Mutating an antibody Fv against a Bacteroidota four helix bundle protein

The target, a four helix bundle protein from Bacteroidota, possibly a single domain of it: MSTVGDIRLLSWVVDKLHEHKRKNKEQTNEAIASIHAAWSATYNYLRNEDGKYIPNEKLSNLWNEAARCTRLINAGLASQLQDKSRFWIHPELPRQNRILKLTEIMDEVERLNKKFIKKN

The starting Fv, numbered sequentially along each chain (H: heavy, L: light; target residues have no prefix): VH: EVQLVESGGGLVQPGGSLRLSCAASGFEFHIADMSWVRQAPGKGLEWVSVIDAEGPIDYADSVKGRFTISRHNSKNTLYLQMNSLRAEDTAVYYCARDDRSDPVWGQGTTVTVSS VL: DIVMTQSPSFLSASVGDRVTITCRASQGIDSKYLAWYQQKPGKAPKLLIYAASSLASGVPSRFSGSGSGTEFTLTISSLQPEDFATYYCQQDNRGYPTTFGQGTKLEIK

The predicted pose of the binder on its target:
Amino acid sequence: MSTVGDIRLLSWVVDKLHEHKRKNKEQTNEAIASIHAAWSATYNYLRNEDGKYIPNEKLSNLWNEAARCTRLINAGLASQLQDKSRFWIHPELPRQNRILKLTEIMDEVERLNKKFIKKN
Amino acid sequence: EVQLVESGGGLVQPGGSLRLSCAASGFEFHIADMSWVRQAPGKGLEWVSVIDAEGPIDYADSVKGRFTISRHNSKNTLYLQMNSLRAEDTAVYYCARDDRSDPVWGQGTTVTVSS
Amino acid sequence: DIVMTQSPSFLSASVGDRVTITCRASQGIDSKYLAWYQQKPGKAPKLLIYAASSLASGVPSRFSGSGSGTEFTLTISSLQPEDFATYYCQQDNRGYPTTFGQGTKLEIK
């Protein structure tokens, strides 16, 4: 699994046969979009910073929003996204637990997409 | 095309210092977790330190307080600053991309600590 | 720290043999974070198995892994000349420093 080639969300076409599931589709799409926003902002921040881990309110807020949008769909993933938010509040402090890696997030997003695609 | 190339090894006296570098290419270095692993002559692999893309940093007890891992994402370079070197630090030091299913290792750089 | 102990430390075998190497952890570990590496003299380690049983890309199907909890095995179903190397298990459980087994040197008989 390559790091860059796998970060892109899968392209798919929404099947209009699932209108009763519209609310679940919208919640899933919102969760995916919020994760991607947090991921992209973190990706760009790290690209431009030389390993400086200082408090970052924008990144913390984006990961917190991703956790919020994901909580009712996948509580386990939402908890891990919340850990990323907390990291960016105090990134200078030692952490006891490893957080979900940026390279692993695309696997989780793909899992959400597969659940959505299979219901179609 | 993914490569890690270590440099900076050499001969140093006990108590001395040395800085290792690892030049990365062919992947998005800034989102990768990176580590150092060493291997003493005729011995097994020993993890030394890790630096995640979103911090944290961690060290093996044997090097804690003496070694400092760091990275320059804009230069695609990982570093290991080694201070207060001891004879038991003599080893080949490998730079590695810390990935569960697709790790990448450099060829290593040799550090020899002797008086 | 989680201590990984491999058995045996040395193994002599012939081409075509079935070979099994065991790795024991000093405490239960999540198999998702258990890996096996192969290392030939003068070379960097190469990943064979990740997540205890998943075959890494480009690794021949004669290699397989199994186990959970505190005991894990690497099996080579039909030993080939290029398999003579040293093998290491590795754990990377959350909350613990990464550790390797002491290694198993596999020699040709």
């Amino acid at each position: 699994m390559s790091t860059v080639g796998d970060i892109r969300l899968l392209s798919w076409v929404v099947d209009k046969l699932h209108e009763h599931k519209r609310k679940n589709k919208e919640q899933t799409n919102e969760a995916i979009a919020s994760i991607h926003a947090a991921w992209s902002a973190t990706y760009n921040y790290l690209r431009n910073e030389d390993g400086k881990y200082i408090p970052n309110e924008k990144l913390s807020n984006l990961w917190n929003e991703a956790a919020r949008c994901t909580r009712l769909i996948n509580a386990g993933l939402a908890s891990q996204l919340q850990d990323k938010s907390r990291f960016w509040i105090h990134p200078e402090l030692p952490r006891q637990n490893r957080i979900l890696k940026l390279t692993e997030i695309m696997d989780e997003v793909e899992r959400l997409n597969k659940k959505f695609i299979k219901k179609n | 095309e993914v490569q890690l190339v270590e440099s900076g090894g050499g001969l140093v006296q006990p108590g001395g210092s040395l800085r290792l570098s690892c030049a990365a290419s062919g992947f998005e270095f800034h989102i990768a977790d990176m580590s150092w692993v060493r291997q003493a002559p005729g011995k097994g692999l020993e993890w030394v330190s890790v630096i995640d893309a979103e911090g944290p940093i961690d060290y093996a007890d044997s090097v804690k307080g003496r070694f400092t891992i760091s990275r320059h994402n804009s230069k695609n370079t990982l570093y290991l600053q080694m201070n207060s070197l001891r004879a038991e630090d003599t080893a080949v030091y490998y730079c590695a991309r810390d990935d569960r299913s697709d790790p990448v290792w450099g060829q290593g750089t040799t550090v020899t600590v002797s008086s | 720290d989680i201590v990984m102990t491999q058995s045996p430390s040395f193994l002599s075998a012939s081409v075509g043999d079935r070979v099994t190497i065991t790795c024991r952890a000093s405490q239960g570990i999540d198999s998702k974070y258990l890996a096996w590496y192969q290392q030939k003299p003068g070379k960097a380690p190469k990943l064979l198995i990740y997540a205890a049983s998943s075959l890494a890309s480009g690794v021949p199907s004669r290699f397989s892994g199994s186990g959970s909890g505190t005991e894990f095995t690497l099996t080579i179903s039909s030993l080939q000349p290029e398999d003579f190397a040293t093998y290491y298990c590795q754990q990377d459980n959350r909350g613990y420093p990464t550790t390797f087994g002491q290694g198993t040197k596999l020699e040709i008989k």

All structures and binding effects below are model predictions, and experiments might show otherwise.

1. H:A53L/E54K/G55D ranked far lower than the starting design. In the original CDR-H2, H:Ala53 made a backbone hydrogen bond to Tyr53, and H:Gly55 grazed Tyr53 and Phe87. H:Glu54 sat among Thr42, Phe87, Trp88 and Leu102, with a hydrogen bond to Trp88 and a salt bridge to Lys84. The variant could not be placed reliably. Reversing the charge beside Lys84 was a plausible cause, but three simultaneous mutations left that unproven, and none was kept.

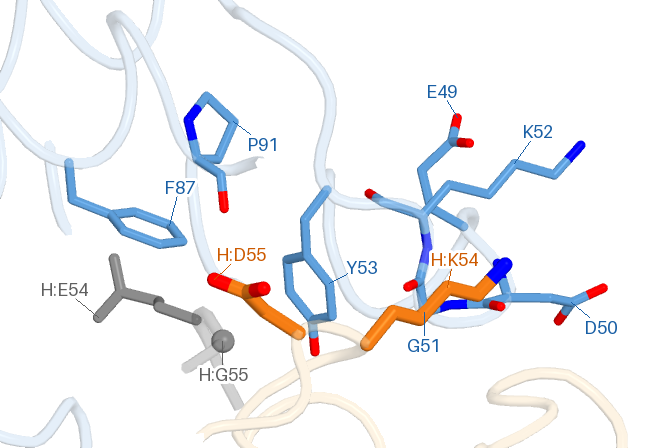
H:E54K/G55D laid onto the earlier pose near Asp50, Tyr53 and Phe87, with old side chains gray, new ones orange and target residues blue. Only one of the repeated predictions is pictured each time, with dashes for its possible hydrogen bonds; only those that persist from model to model count as bonds in the text.

2. H:P56F/L:R94L gave weaker predicted binding, so the starting design remained the running best. H:Pro56 in CDR-H2 had rested against Arg95, and L:Arg94 in CDR-L3 against Arg98, both in one target loop. The variant's pose was too uncertain to show what replaced those contacts or which mutation was responsible.

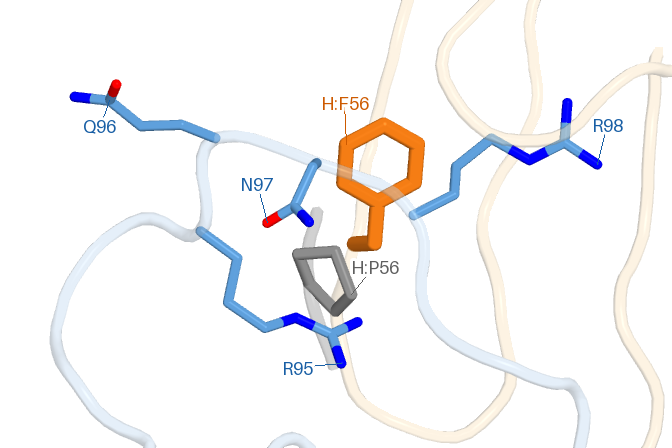
H:P56F beside target residues Arg95, Gln96, Asn97 and Arg98.

3. H:H30F/H:P56F/L:R94L was expected to enhance affinity greatly and became the running best. It differed from round 2 only by H:H30F, so that CDR-H1 mutation made the difference in this background. H:Phe30 met the same Tyr43, Leu46 and Arg47 as the histidine had, and its less polar ring probably suited their aromatic and aliphatic surfaces better. The pose shifted: H:Phe56 reached Asn97 and Arg98 as well as Arg95, while L:Leu94 lay against Gln80 and Leu100. H:Asp98 took over the Lys101 salt bridge from H:Asp33, which gained a hydrogen bond to Thr103.

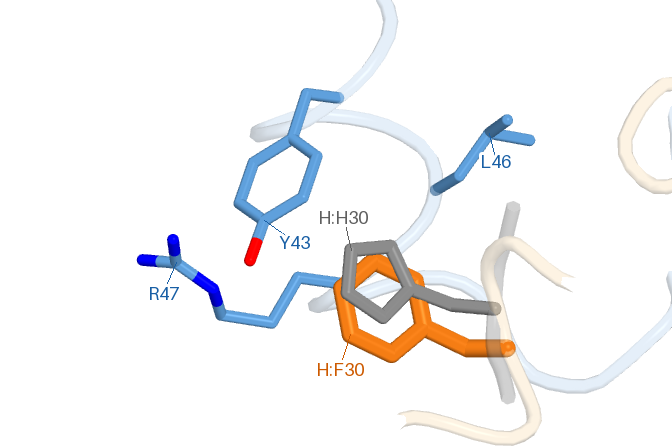
H:H30F with target residues Tyr43, Leu46 and Arg47.

4. With H:G55F/L:G95S, predicted binding was stronger again, and both mutations were carried forward. H:Gly55 had only brushed Tyr53, whereas the phenylalanine spread across Leu46, Glu49, Gly51, Lys52 and Tyr53. Nearby, framework residue H:Asn73 gained hydrogen bonds to Glu49 and Asp50. L:Ser95 lost the glycine's main-chain hydrogen bond with Arg98 and only skimmed Gln96 and Asn97, while H:Phe56 came away from Asn97 and Arg98. The newly covered surface made H:Phe55 the likelier contributor, although neither mutation was tried alone.

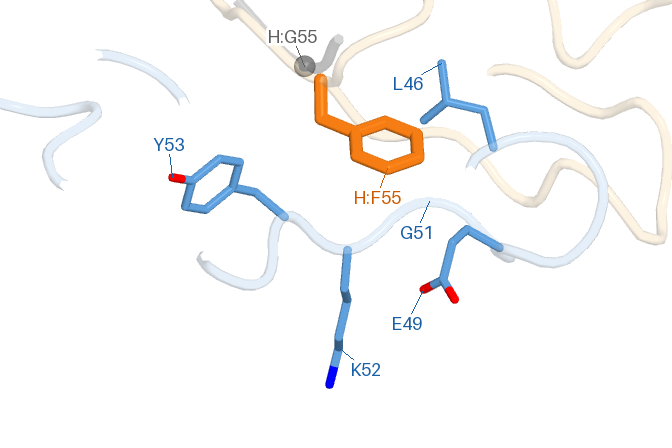
H:G55F with target residues Leu46, Glu49, Gly51, Lys52 and Tyr53.

5. H:S101K left predicted binding essentially unchanged and was not retained. Neither serine nor lysine made a lasting target contact from this CDR-H3 position, so the added charge apparently had no partner.

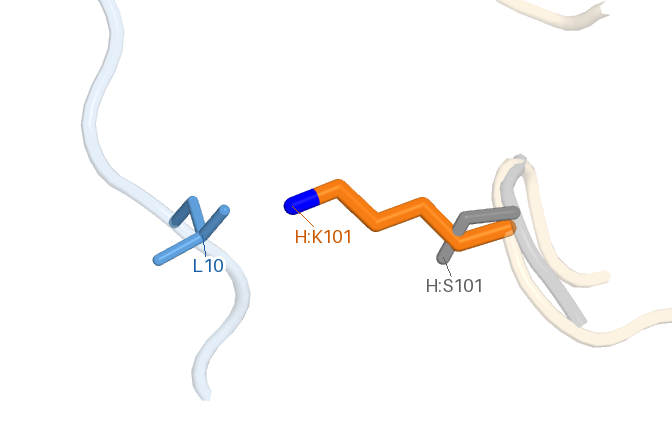
H:S101K, with the old binder laid onto the new pose and target residue Leu10 drawn.

6. H:D33Q/L:L94W ranked lower than the running best and was dropped. In CDR-H1, H:Gln33 kept the aspartate's contact with Lys101 and added a hydrogen bond, but removed a negative charge beside that lysine. L:Leu94 had by now formed a main-chain hydrogen bond with Arg98; the tryptophan also had a backbone bond to Arg98 and leaned on Arg98 and Leu100. Elsewhere, the salt bridge from L:Lys32 to Glu108 disappeared. The lost charge or the bulky indole could have outweighed the new contacts.

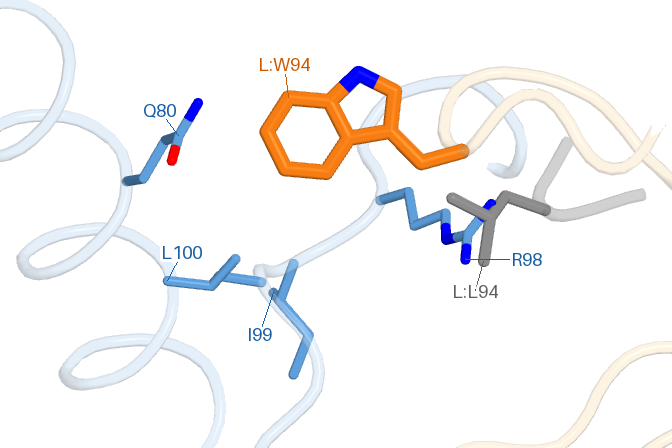
L:L94W among target residues Gln80, Arg98, Ile99 and Leu100.

7. H:D52T was expected to enhance affinity, and it joined the running best. At the start, H:Asp52 in CDR-H2 had formed salt bridges with Arg95 and Arg98, but by this round it made only glancing contact with Lys101, as did the threonine. The gains lay elsewhere: H:Ile31 against Leu102, H:Phe56 against Ile99, and a salt bridge from L:Asp92 to Lys101. Replacing a carboxylate that had lost its partners may have let the neighboring loops settle better.

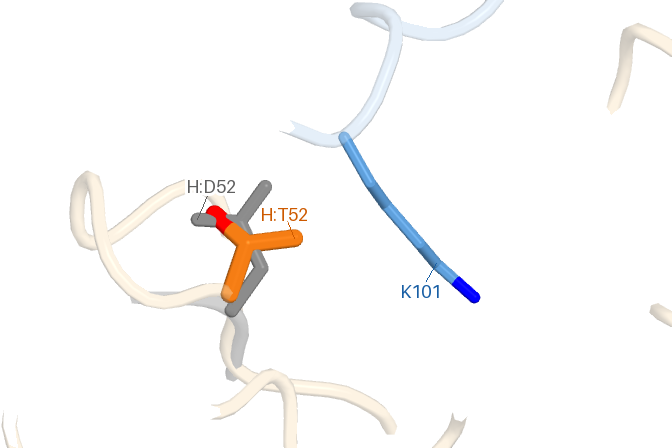
H:D52T beside target residue Lys101.

8. L:N93D ranked about level with the running best and was not adopted. The CDR-L3 asparagine had a backbone hydrogen bond to Arg98, whereas the aspartate hardly reached that residue and formed no salt bridge. L:Leu94 picked up contact with Leu100, perhaps offsetting the loss.

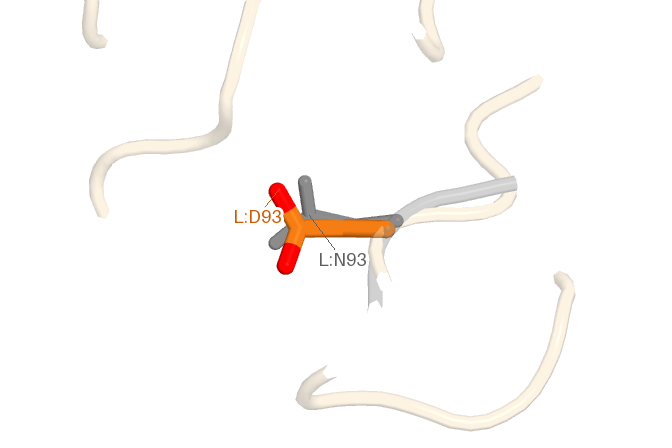
L:N93D, with no target residue close enough to be drawn.

9. Predicted binding was weaker with L:L94V, so leucine stayed. L:Leu94 had combined contact with Asn97 and the main-chain hydrogen bond to Arg98. Valine lost both and simply rested against Arg98, and H:Ile31 also lost Leu102. A shorter side chain, branched close to the backbone, may have held CDR-L3 less favorably against the target loop.

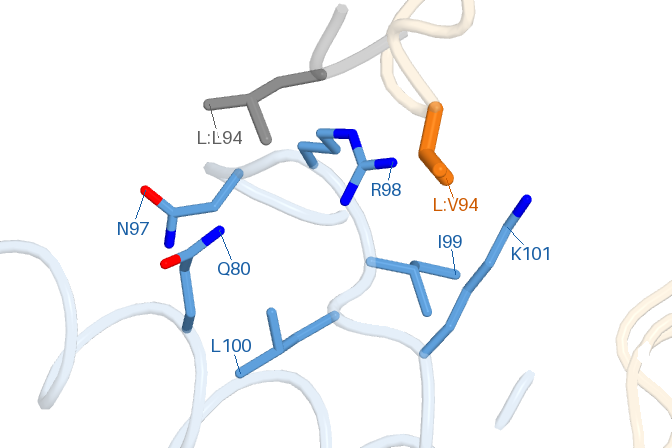
L:L94V near target residues Gln80, Asn97, Arg98 and Leu100.

10. H:I31F made no appreciable difference to predicted affinity and was set aside. The ring preserved this CDR-H1 residue's contacts with Tyr43 and Leu102 and extended to Trp39. The site evidently had room for a larger hydrophobic side chain, but isoleucine seemed to be enough.

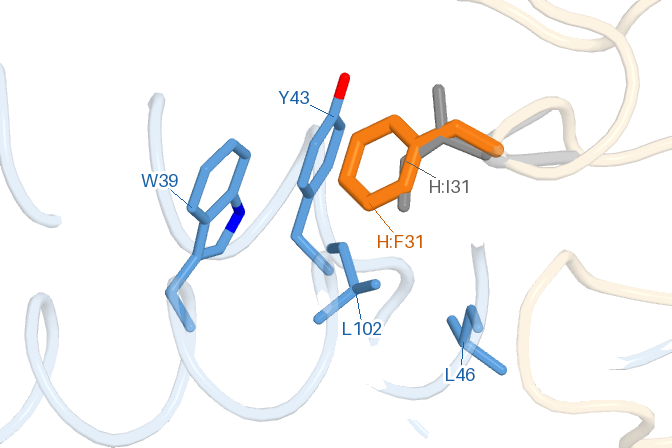
H:I31F among target residues Trp39, Tyr43, Leu46 and Leu102.

11. For H:R100A, the ranking again held steady, and the running best kept its arginine. This CDR-H3 residue had formed salt bridges with Glu104 and Asp107 while lying close to the like-charged Arg111; alanine made no persistent contact. Repulsion and the cost of desolvating the charges may have cancelled what the bridges offered.

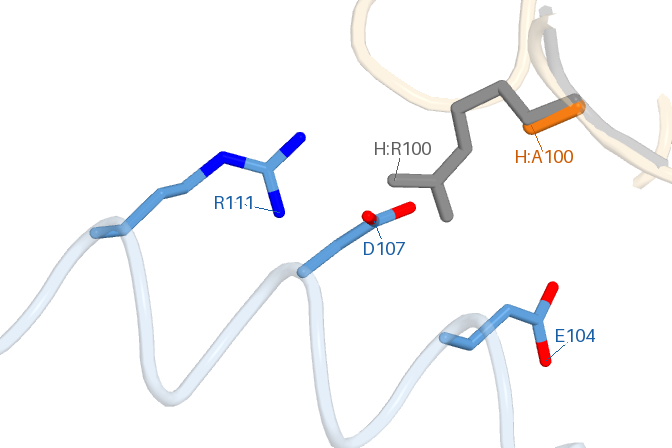
H:R100A facing target residues Glu104, Asp107 and Arg111.

12. L:L94I/Y96V was expected to reduce affinity and was discarded. Isoleucine touched Asn97 and Arg98 but, like valine in round 9, lacked the main-chain hydrogen bond, consistent with a cost for beta branching here. L:Tyr96 had lain against Arg98, a good partner for an aromatic ring, and L:Val96 had no stable target contact. Either loss could have contributed.

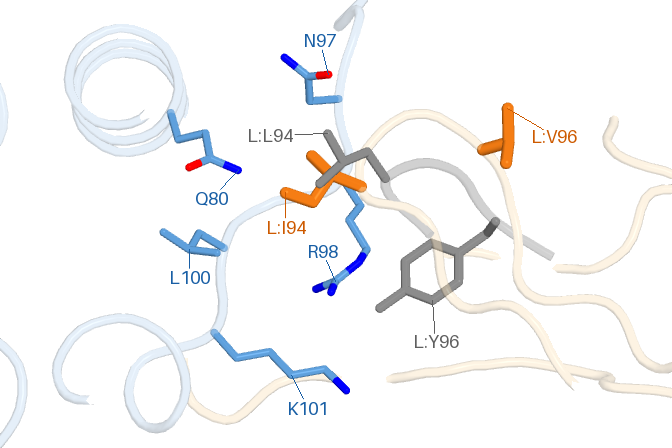
L:L94I/Y96V near target residues Asn97, Arg98, Leu100 and Lys101.

13. H:F30Q/L:N93D made predicted binding far weaker and was not carried forward. L:N93D had been neutral alone and showed the same local changes here, which pointed to H:F30Q. Glutamine kept contact with Arg47 and hydrogen bonded to its backbone, but gave up Tyr43 and Leu46. H:Glu28 gained a salt bridge to Arg47, while H:Ile31 lost Leu102, H:Asn73 lost a hydrogen bond to Asp50, and H:Arg100 lost its bridge to Glu104. As in round 3, this patch appeared to prefer a nonpolar ring.

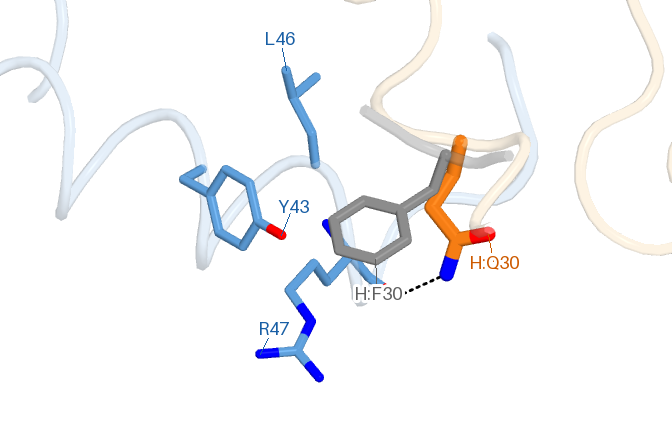
H:F30Q with target residues Tyr43, Leu46 and Arg47.

14. L:N93K ranked lower and was left out. Lysine lay alongside Arg98 without the asparagine's backbone hydrogen bond. L:Leu94 lost both its Asn97 contact and its main-chain bond to Arg98, and H:Arg100 lost Glu104. Since aspartate had also given up the asparagine's bond at no net cost, the likelier problem was a long, positive side chain beside Arg98 disturbing the loop.

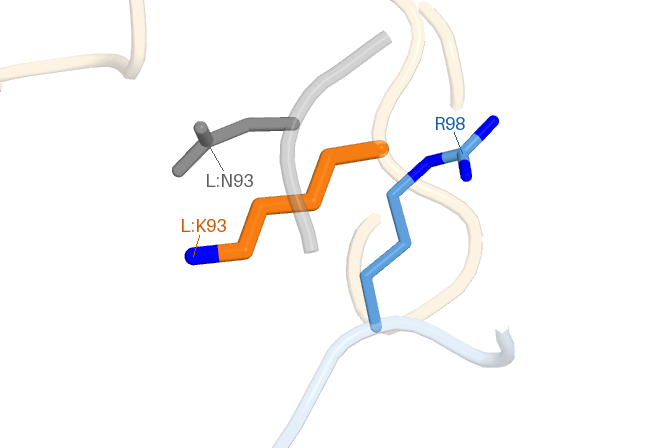
L:N93K beside target residue Arg98, with the old binder laid onto the new pose.

The best design overall came from round 7 and carried H:H30F/D52T/G55F/P56F and L:R94L/G95S. It ranked far higher than the start, with a confidently predicted interface.

Its sequence: VH: EVQLVESGGGLVQPGGSLRLSCAASGFEFFIADMSWVRQAPGKGLEWVSVITAEFFIDYADSVKGRFTISRHNSKNTLYLQMNSLRAEDTAVYYCARDDRSDPVWGQGTTVTVSS VL: DIVMTQSPSFLSASVGDRVTITCRASQGIDSKYLAWYQQKPGKAPKLLIYAASSLASGVPSRFSGSGSGTEFTLTISSLQPEDFATYYCQQDNLSYPTTFGQGTKLEIK

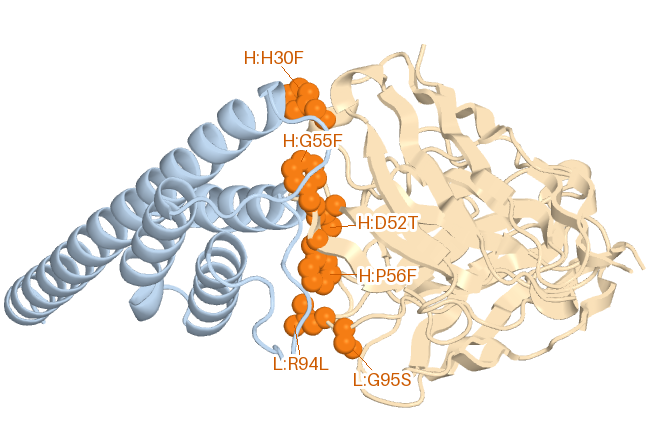
The whole final complex, with the target pale blue, the binder pale orange and side chains that differ from the start as orange spheres.

The predictions favored nonpolar coverage of this target, most clearly by H:Phe30 on Tyr43, Leu46 and Arg47, with either isoleucine or phenylalanine beside it at H:31. H:Phe55 over Leu46 and the Glu49 to Tyr53 loop, and H:Phe56 against Phe87 and Ile99, extended that coverage, though neither was tested alone. At H:52, a small neutral threonine was preferred to an aspartate without a salt bridge.

Around Asn97 and Arg98, the favored arrangement was L:Leu94 with its main-chain hydrogen bond, flanked by L:Asn93 and L:Tyr96. The best design also kept acidic partners for the target's basic residues: H:Glu54 for Lys84, H:Asp98 for Lys101, and L:Asp92 for Arg98 and Lys101.

The predictions argued against a polar side chain at H:30, lysine at L:93 and valine at L:94. Isoleucine or tryptophan at L:94, and the loss of H:Glu54, H:Asp33 or L:Tyr96, also merited caution, although each was seen only in combination. Charge at H:100 and H:101 mattered little, and extra contacts alone did not ensure stronger predicted binding.